# Fitting a helical minibinder to ribonuclease VapC

The site on this VapC ribonuclease, from the Terrabacteria group, posed a problem of mixed chemistry. Its helices and loops presented small alanines and larger nonpolar side chains alongside charged arginines. A binder had to cover the greasy surface while leaving nearby charges either paired or in water.

Target sequence: MIVIDCSALVLVLTAHGPDGELVRGRVAAAGDVYAPTLLDYEIQSALLGMQRGGKLTEREVERAVAAYRMLPIAKRETLAFWDRVKKLHANLSAYDAQYVALAEALGVPLITSDSRIKRSGAAKCDIEVFASVGP

Starting binder, 73 residues: ENRFMRNLLEALYEVLKKIKKAKKEGNTEEVEDLKEIMSIFIDFLEAYVKFKKGKGDDDDDDDEKLVKYFKRV

Predicted complex (target, then binder):
């Protein structure tokens, strides 16, 4: 079982080559995949941002959203984790804290491409980093 | 068992039904779009089959046939 964040999901939906293959393989092996309901909003923002930046065409965004809708990701509300999110926010964004708090509560790894989440040292769950860019 | 992959296979069969309908309707643009969506899910299936082969699971023969089937669509 895993929690997946938006950065890793972008790789799942849009990355060609080995980086995409690696993260898809990890997700396929997980058995169960969870995310905060926040993921629905973040993935749309990320894909629209990539379209605006010229990385994806409108059709590629439509296909990625359609694929996302069909992915069997179990969504969870996270407001109940407020006390933990508040503590995590000392070192992480409030959005990243949602994913970490859910992964901690489930006792499972968080799958991300954001190495800063792991380097923060704030999480009490395992952080698995894929295709990280930079330090 | 792997609930993510089971549900993903169900989604693959639904996409296949939509492709067949779009082909009958002559909607070539919709066929192309659905095939691109299906290719993402085929990548998951291929990764899963490789994972099962690495564990020495003999059930992977049927999964490899499914991968080949979907790629022919």

All structures and binding outcomes described here came from computation, not from measurement. Each variant was built on the best design so far, called the baseline, and compared with it. Swaps always refer to binder residues.

## The nonpolar surface around target Ala28 and Leu71

The first swap was F44Y, in binder helix 2, where Phe44 lay against the target's Val12, Arg24, Val27, Ala28 and Leu71. The variant was predicted to bind far more weakly. No reliable bound structure emerged. Tyrosine adds only a hydroxyl, which may have found neither room nor a hydrogen-bond partner in this largely nonpolar spot.

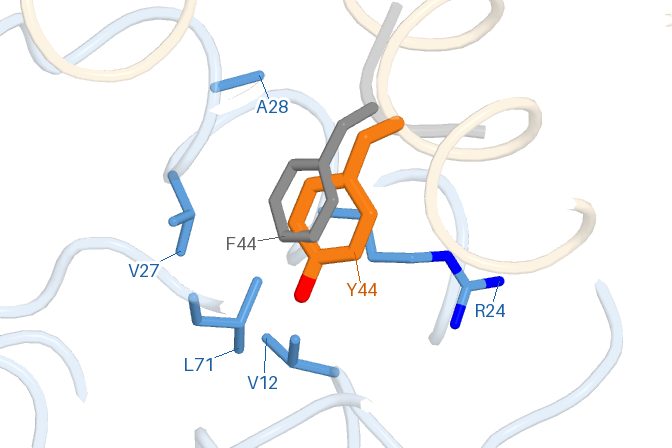
F44Y is shown with target Val12, Arg24, Val27, Ala28 and Leu71; in the close-ups, old side chains are gray, new ones orange and target residues blue. Only one of the repeated predictions is pictured each time, with dashes for its possible hydrogen bonds; only those that persist from model to model count as bonds in the text.

F4W came paired with D33Q. Phe4, in helix 1, rested on target Val27, Val33 and Pro72, while the binder's Asp33 formed salt bridges with target Arg59 and Arg63. The pair was predicted to weaken binding. Trp4 reached additional target residues, including Leu71 and Ile73, but Gln33 only grazed Arg59. The lost charge pairing may have outweighed the broader contact, or the larger ring may itself have fitted poorly.

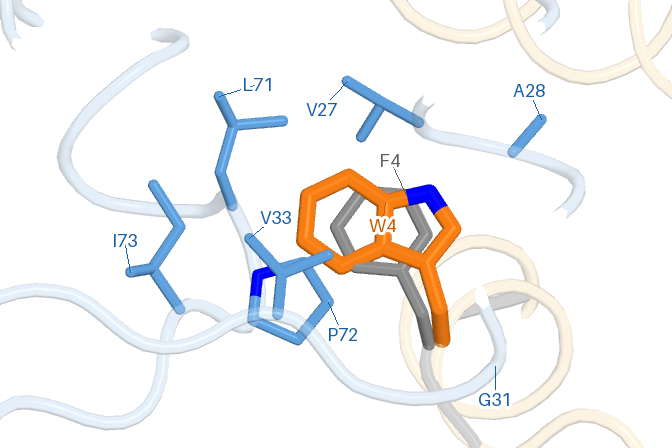
F4W is shown with target residues including Val27, Val33, Pro72 and Ile73.

Another variant combined L8E, D43N and Y48Q. Leu8 had brushed target Leu71 and Pro72, Asp43 had formed a salt bridge with target Arg24, and Tyr48 had lightly touched target Ala28. Predicted binding was much weaker. The complex could not be modelled with confidence. Placing a carboxylate beside nonpolar residues at position 8 was a plausible cost, though no swap could be singled out.

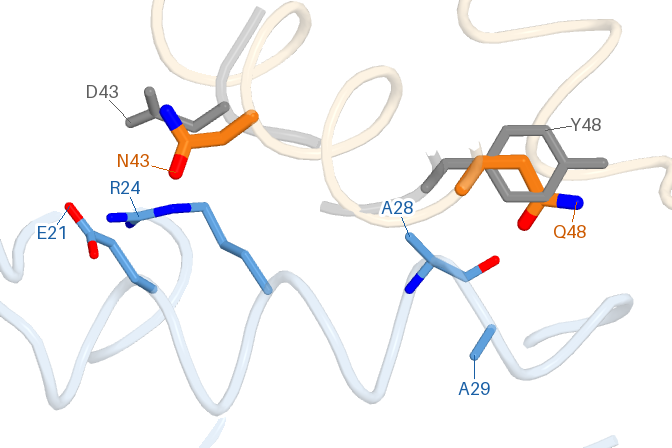
D43N and Y48Q are shown with target Glu21, Arg24, Ala28 and Ala29.

M5I and L8F altered helix 1, where Met5 leaned on target Ala28 and Leu8 skimmed target Leu71 and Pro72. Together they were predicted to weaken binding greatly. Ile5 still met Ala28 and Phe8 settled against Leu71, while contacts shifted along helix 2. The stiffer side chains might have changed how the helices sat, but the contacts offered no clear explanation.

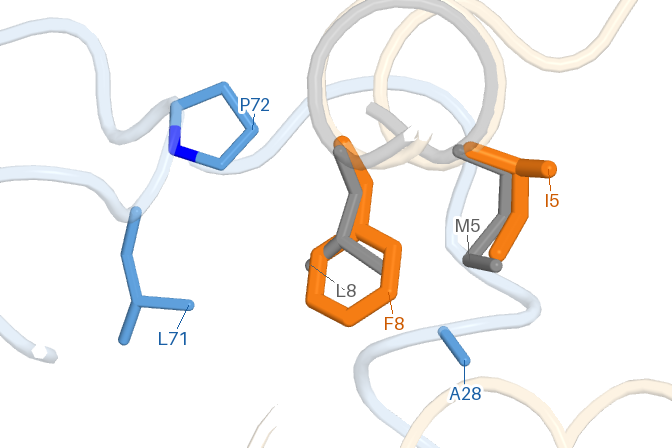
L8F and M5I are shown with target Ala28, Leu71 and Pro72.

## Helix 2 and the target's arginines

D43A removed the carboxylate that lay against target Arg24 and formed a salt bridge with it. This variant was predicted to bind more tightly, and it became the baseline. Ala43 still touched Arg24. An exposed salt bridge can be worth little once both charges shed water, and alanine favors a helix more than aspartate does, so either effect could have explained the gain.

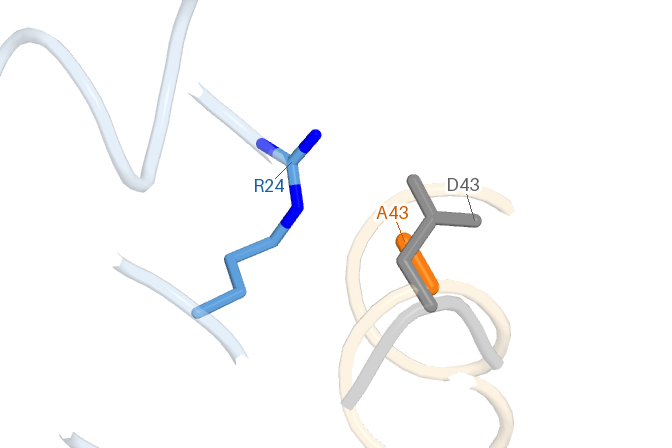
D43A is shown with target Arg24.

Next came E29R with F44I. In the new baseline, the binder's Glu29 made a salt bridge and a backbone hydrogen bond with target Arg59, and Phe44 contacted target Val12, Arg24, Val27 and Leu71. The combination was predicted to strengthen binding, and both swaps were carried forward. Ile44 retained Val12 and Arg24, while Arg29 put a like charge near Arg59. Elsewhere, the binder's Glu36 paired with Arg59, and its Ile40 gained target Leu13 and Arg63. A smaller residue at 44 may have let the helix settle differently, although neither swap was tested alone.

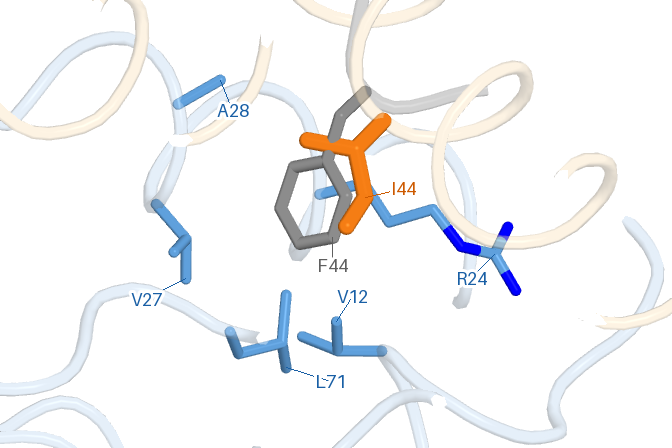
F44I is shown with target Val12, Arg24, Val27, Ala28 and Leu71.

## The binder's N-terminus and the middle of helix 2

F4W was then combined with F41A and A43M. Phe4 covered target Val27, Ala28, Val33 and Pro72; Phe41 spanned target Ala67, Met70 and Leu71; and Ala43 touched target Arg24. The result was predicted to bind much more weakly. Trp4 added a hydrogen bond to the Pro72 backbone and Met43 stayed on Arg24, but Ala41 reached only Met70. Alanine may have left a gap, though either enlarged side chain could also have contributed.

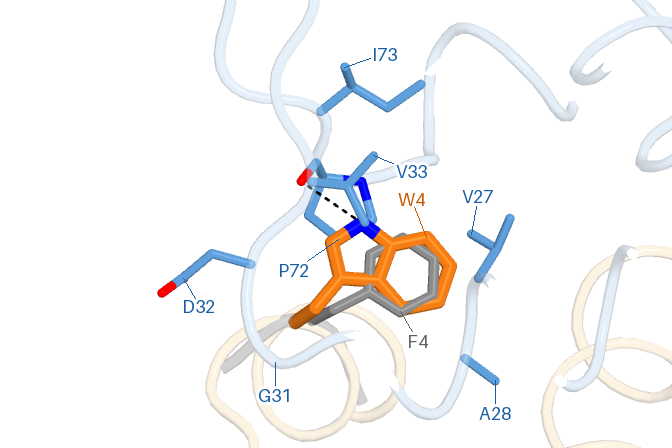
F4W is shown with target residues including Val27, Ala28, Val33 and Pro72.

M5Q, I40T and Y69H made three positions more polar. Met5 had contacted target Ala28, Ile40 had lain against target Leu13, Arg63 and Ala67, and Tyr69, in helix 3, had no lasting target contact. A large loss of binding was predicted. Gln5 left Ala28, Thr40 only skimmed Leu13 and Ala67, and His69 stayed off the target. Reduced nonpolar coverage was the likeliest cause.

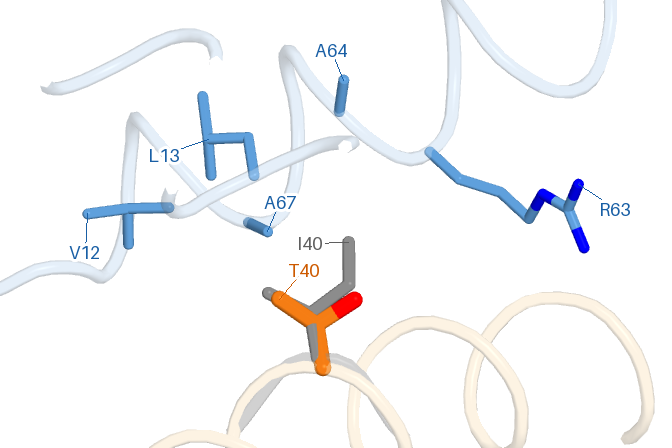
I40T is shown with target Val12, Leu13, Arg63, Ala64 and Ala67.

M5A, made alone, shortened the side chain resting on target Ala28. It was predicted to weaken binding. Ala5 scarcely reached Ala28, suggesting that methionine's length helped bridge the distance to so small a partner.

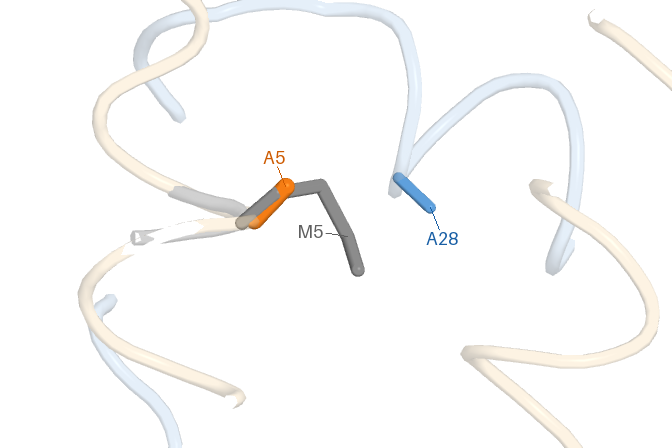
M5A is shown with target Ala28.

N2W changed the binder's N-terminal loop, where Asn2 hydrogen-bonded to the backbone of target Ala28 and touched target Gly31. The variant was predicted to bind far more weakly. Trp2 found no stable contact, and salt bridges rearranged along helix 2. Asparagine's small amide probably suited the exposed backbone in a way that a bulky ring could not.

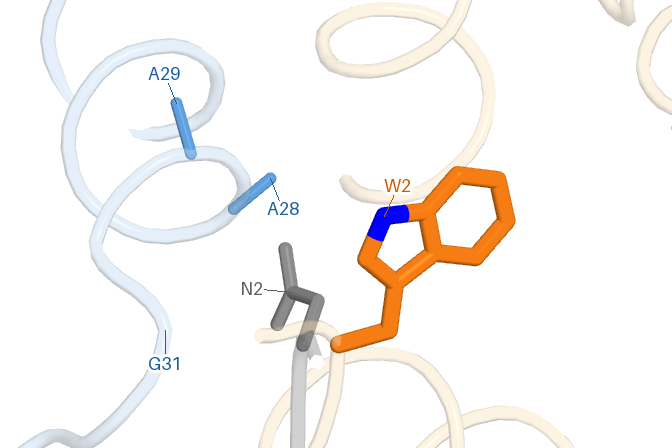
N2W is shown with target Ala28, Ala29 and Gly31.

M5L, I37E and I40L were made together. Met5 had sat on target Ala28, Ile37 on target Ala66 and Ala67, and Ile40 on target Leu13, Arg63 and Ala67. These swaps were predicted to weaken binding sharply. Leu5 only brushed Ala28, Glu37 kept just Ala66, and Leu40 lost Arg63. The binder's Ala43 and Ile44 also lost contacts. A charge facing the alanines was a likely burden, though the leucines may also have fitted less well.

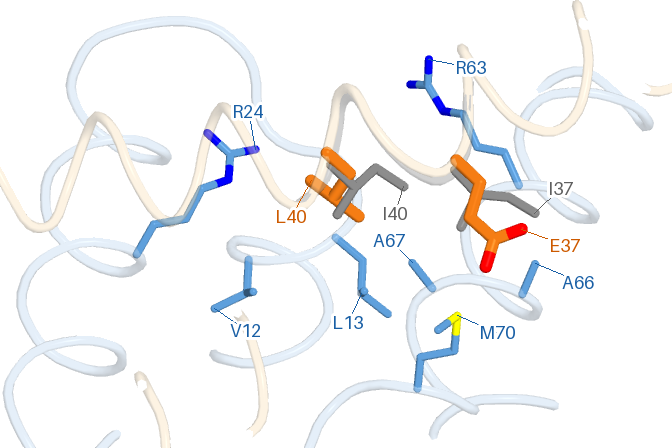
I40L and I37E are shown with target residues including Leu13, Arg63, Ala66 and Ala67.

## The rim near target Met70 and Glu21

A11S and K65R involved an alanine that grazed target Met70 and a helix 3 lysine with no persistent target contact. Predicted binding stayed about the same, so the baseline was retained. Ser11 also grazed Met70 and Arg65 stayed clear of the target, consistent with mild changes at peripheral positions.

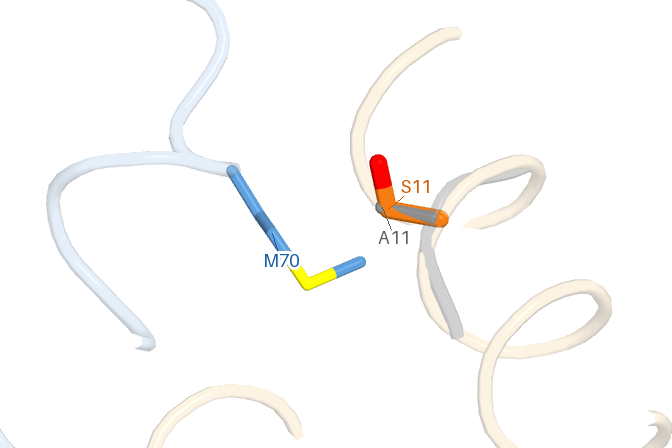
A11S is shown with target Met70.

K50N replaced a lysine that formed a salt bridge with target Glu21. The variant was predicted to bind about as tightly as the baseline and was not kept. Asn50 made no steady contact, suggesting that this charge pair had contributed little.

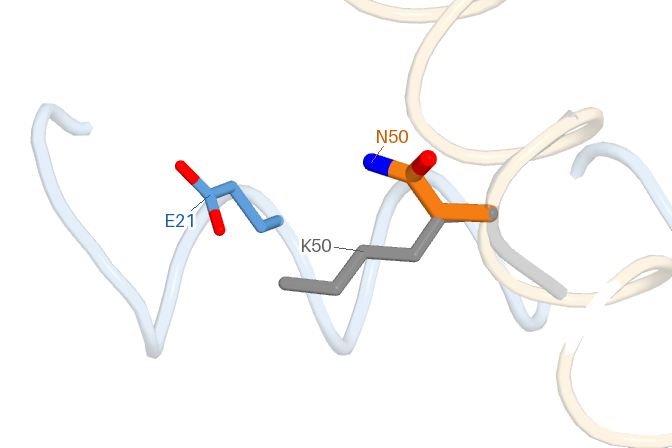
K50N is shown with target Glu21.

## The binder's phenylalanines and their neighbors

F4I, F41I and F51Q removed three rings. Phe4 had covered target Val27, Ala28, Val33 and Pro72, Phe41 target Ala67, Met70 and Leu71, and Phe51 target Ala29. This variant was predicted to bind much more weakly. Ile4 kept its neighbors, Ile41 held only Met70, and Gln51 moved to target Gly25. The binder's Asn2 lost target Gly31 and its Met5 lost Ala28, hinting at a disturbed N-terminal fit, but the swaps could not be separated.

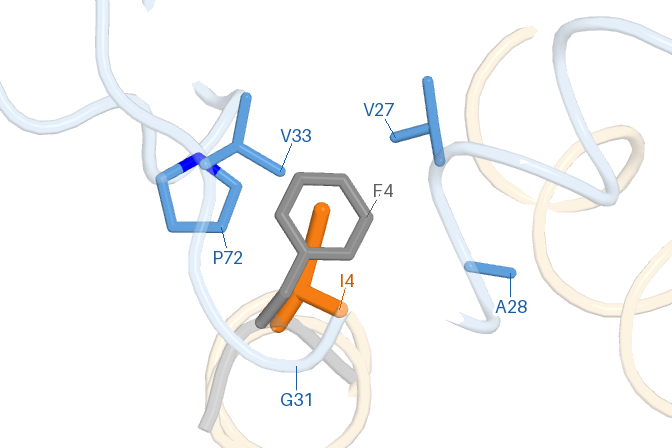
F4I is shown with target Val27, Ala28, Gly31, Val33 and Pro72.

F41Y added a hydroxyl to the ring lying across target Ala67, Met70 and Leu71. It was predicted to leave binding essentially unchanged, and the baseline stood. Tyr41 preserved those contacts and hydrogen-bonded to the Ala67 backbone. That bond may have just repaid the cost of taking the hydroxyl out of water.

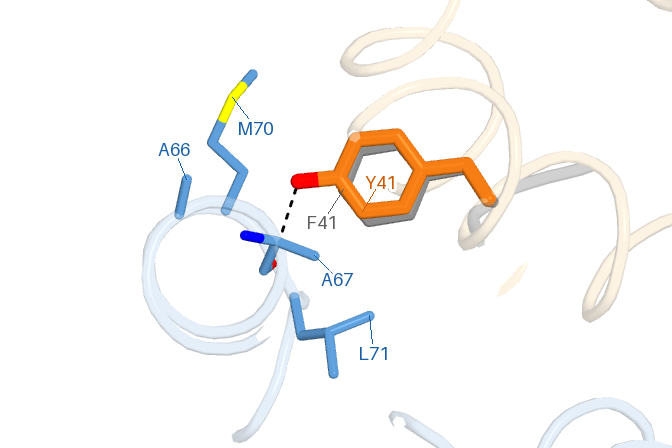
F41Y is shown with target Ala66, Ala67, Met70 and Leu71.

F4N put a small amide in place of the ring on target Val27, Ala28, Val33 and Pro72. This single swap was predicted to weaken binding drastically. No dependable bound arrangement was found, which suggested that nonpolar bulk at position 4 anchored the binder.

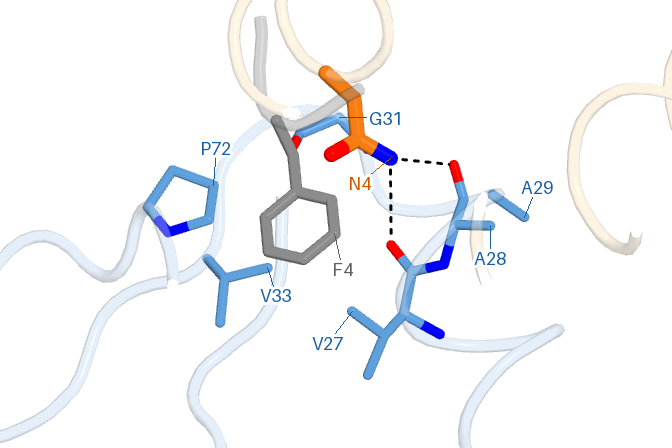
F4N is shown with target residues including Val27, Ala28, Val33 and Pro72.

E36A, F41L and F51L trimmed three side chains of helix 2. Glu36 had paired with target Arg59 and lain against target Arg63, Phe41 had spanned target Ala67, Met70 and Leu71, and Phe51 had touched target Ala29. The variant was predicted to bind more tightly and became the baseline. Ala36 kept Arg63, Leu41 kept only Met70, and Leu51 skimmed target Gly25 and Ala29. Meanwhile, the binder's Glu32 gained a salt bridge to Arg59 and its Asp33 gained one to Arg63. Those pairings may have compensated for losing Glu36, but no swap could be credited alone. Since Ala41 and Ile41 had also touched only Met70, the contacts at position 41 did not explain the difference.

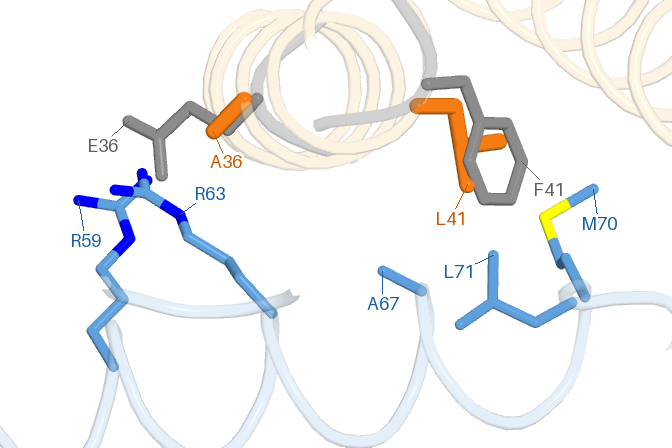
F41L and E36A are shown with target Arg59, Arg63, Ala67, Met70 and Leu71.

## What this VapC surface wants

That last variant was the best overall, carrying E29R, E36A, F41L, D43A, F44I and F51L. It was predicted to bind far more tightly than the starting design, with a confidently modelled interface.

Final binder: ENRFMRNLLEALYEVLKKIKKAKKEGNTREVEDLKAIMSILIAILEAYVKLKKGKGDDDDDDDEKLVKYFKRV

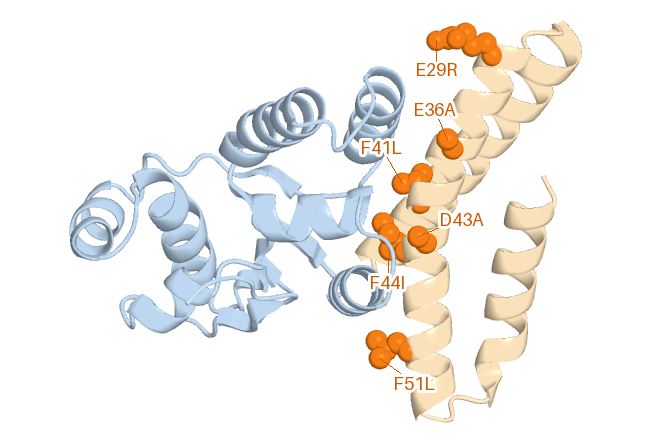
The whole final complex is shown with the target in pale blue, the binder in pale orange and side chains that differ from the start as orange spheres.

At the binder's N-terminus, the predictions favored Asn2 against the target backbone, Phe4 on target Val27, Val33 and Pro72, and Met5 reaching target Ala28. Each had support from a single swap.

Along helix 2, they favored a nonpolar face of moderate bulk: Ile37 and Ile40 around target Ala67, Leu41 on target Met70, Ile44 on target Val12, and a small Ala43 beside target Arg24. The binder's Glu32 and Asp33 supplied negative charge for target Arg59 and Arg63. Apart from Ala43, these preferences rested on combined swaps or modelled contacts. Salt bridges from binder positions 36, 43 and 50 appeared dispensable.

The predictions argued against tryptophan at binder position 2, a small polar residue at 4, alanine at 5 and tyrosine at 44, and less directly against polar or charged residues at 8, 37 and 40. Overall, they favored well-fitted nonpolar side chains, with charge pairing concentrated at target Arg59 and Arg63, over simply adding bulk or contacts.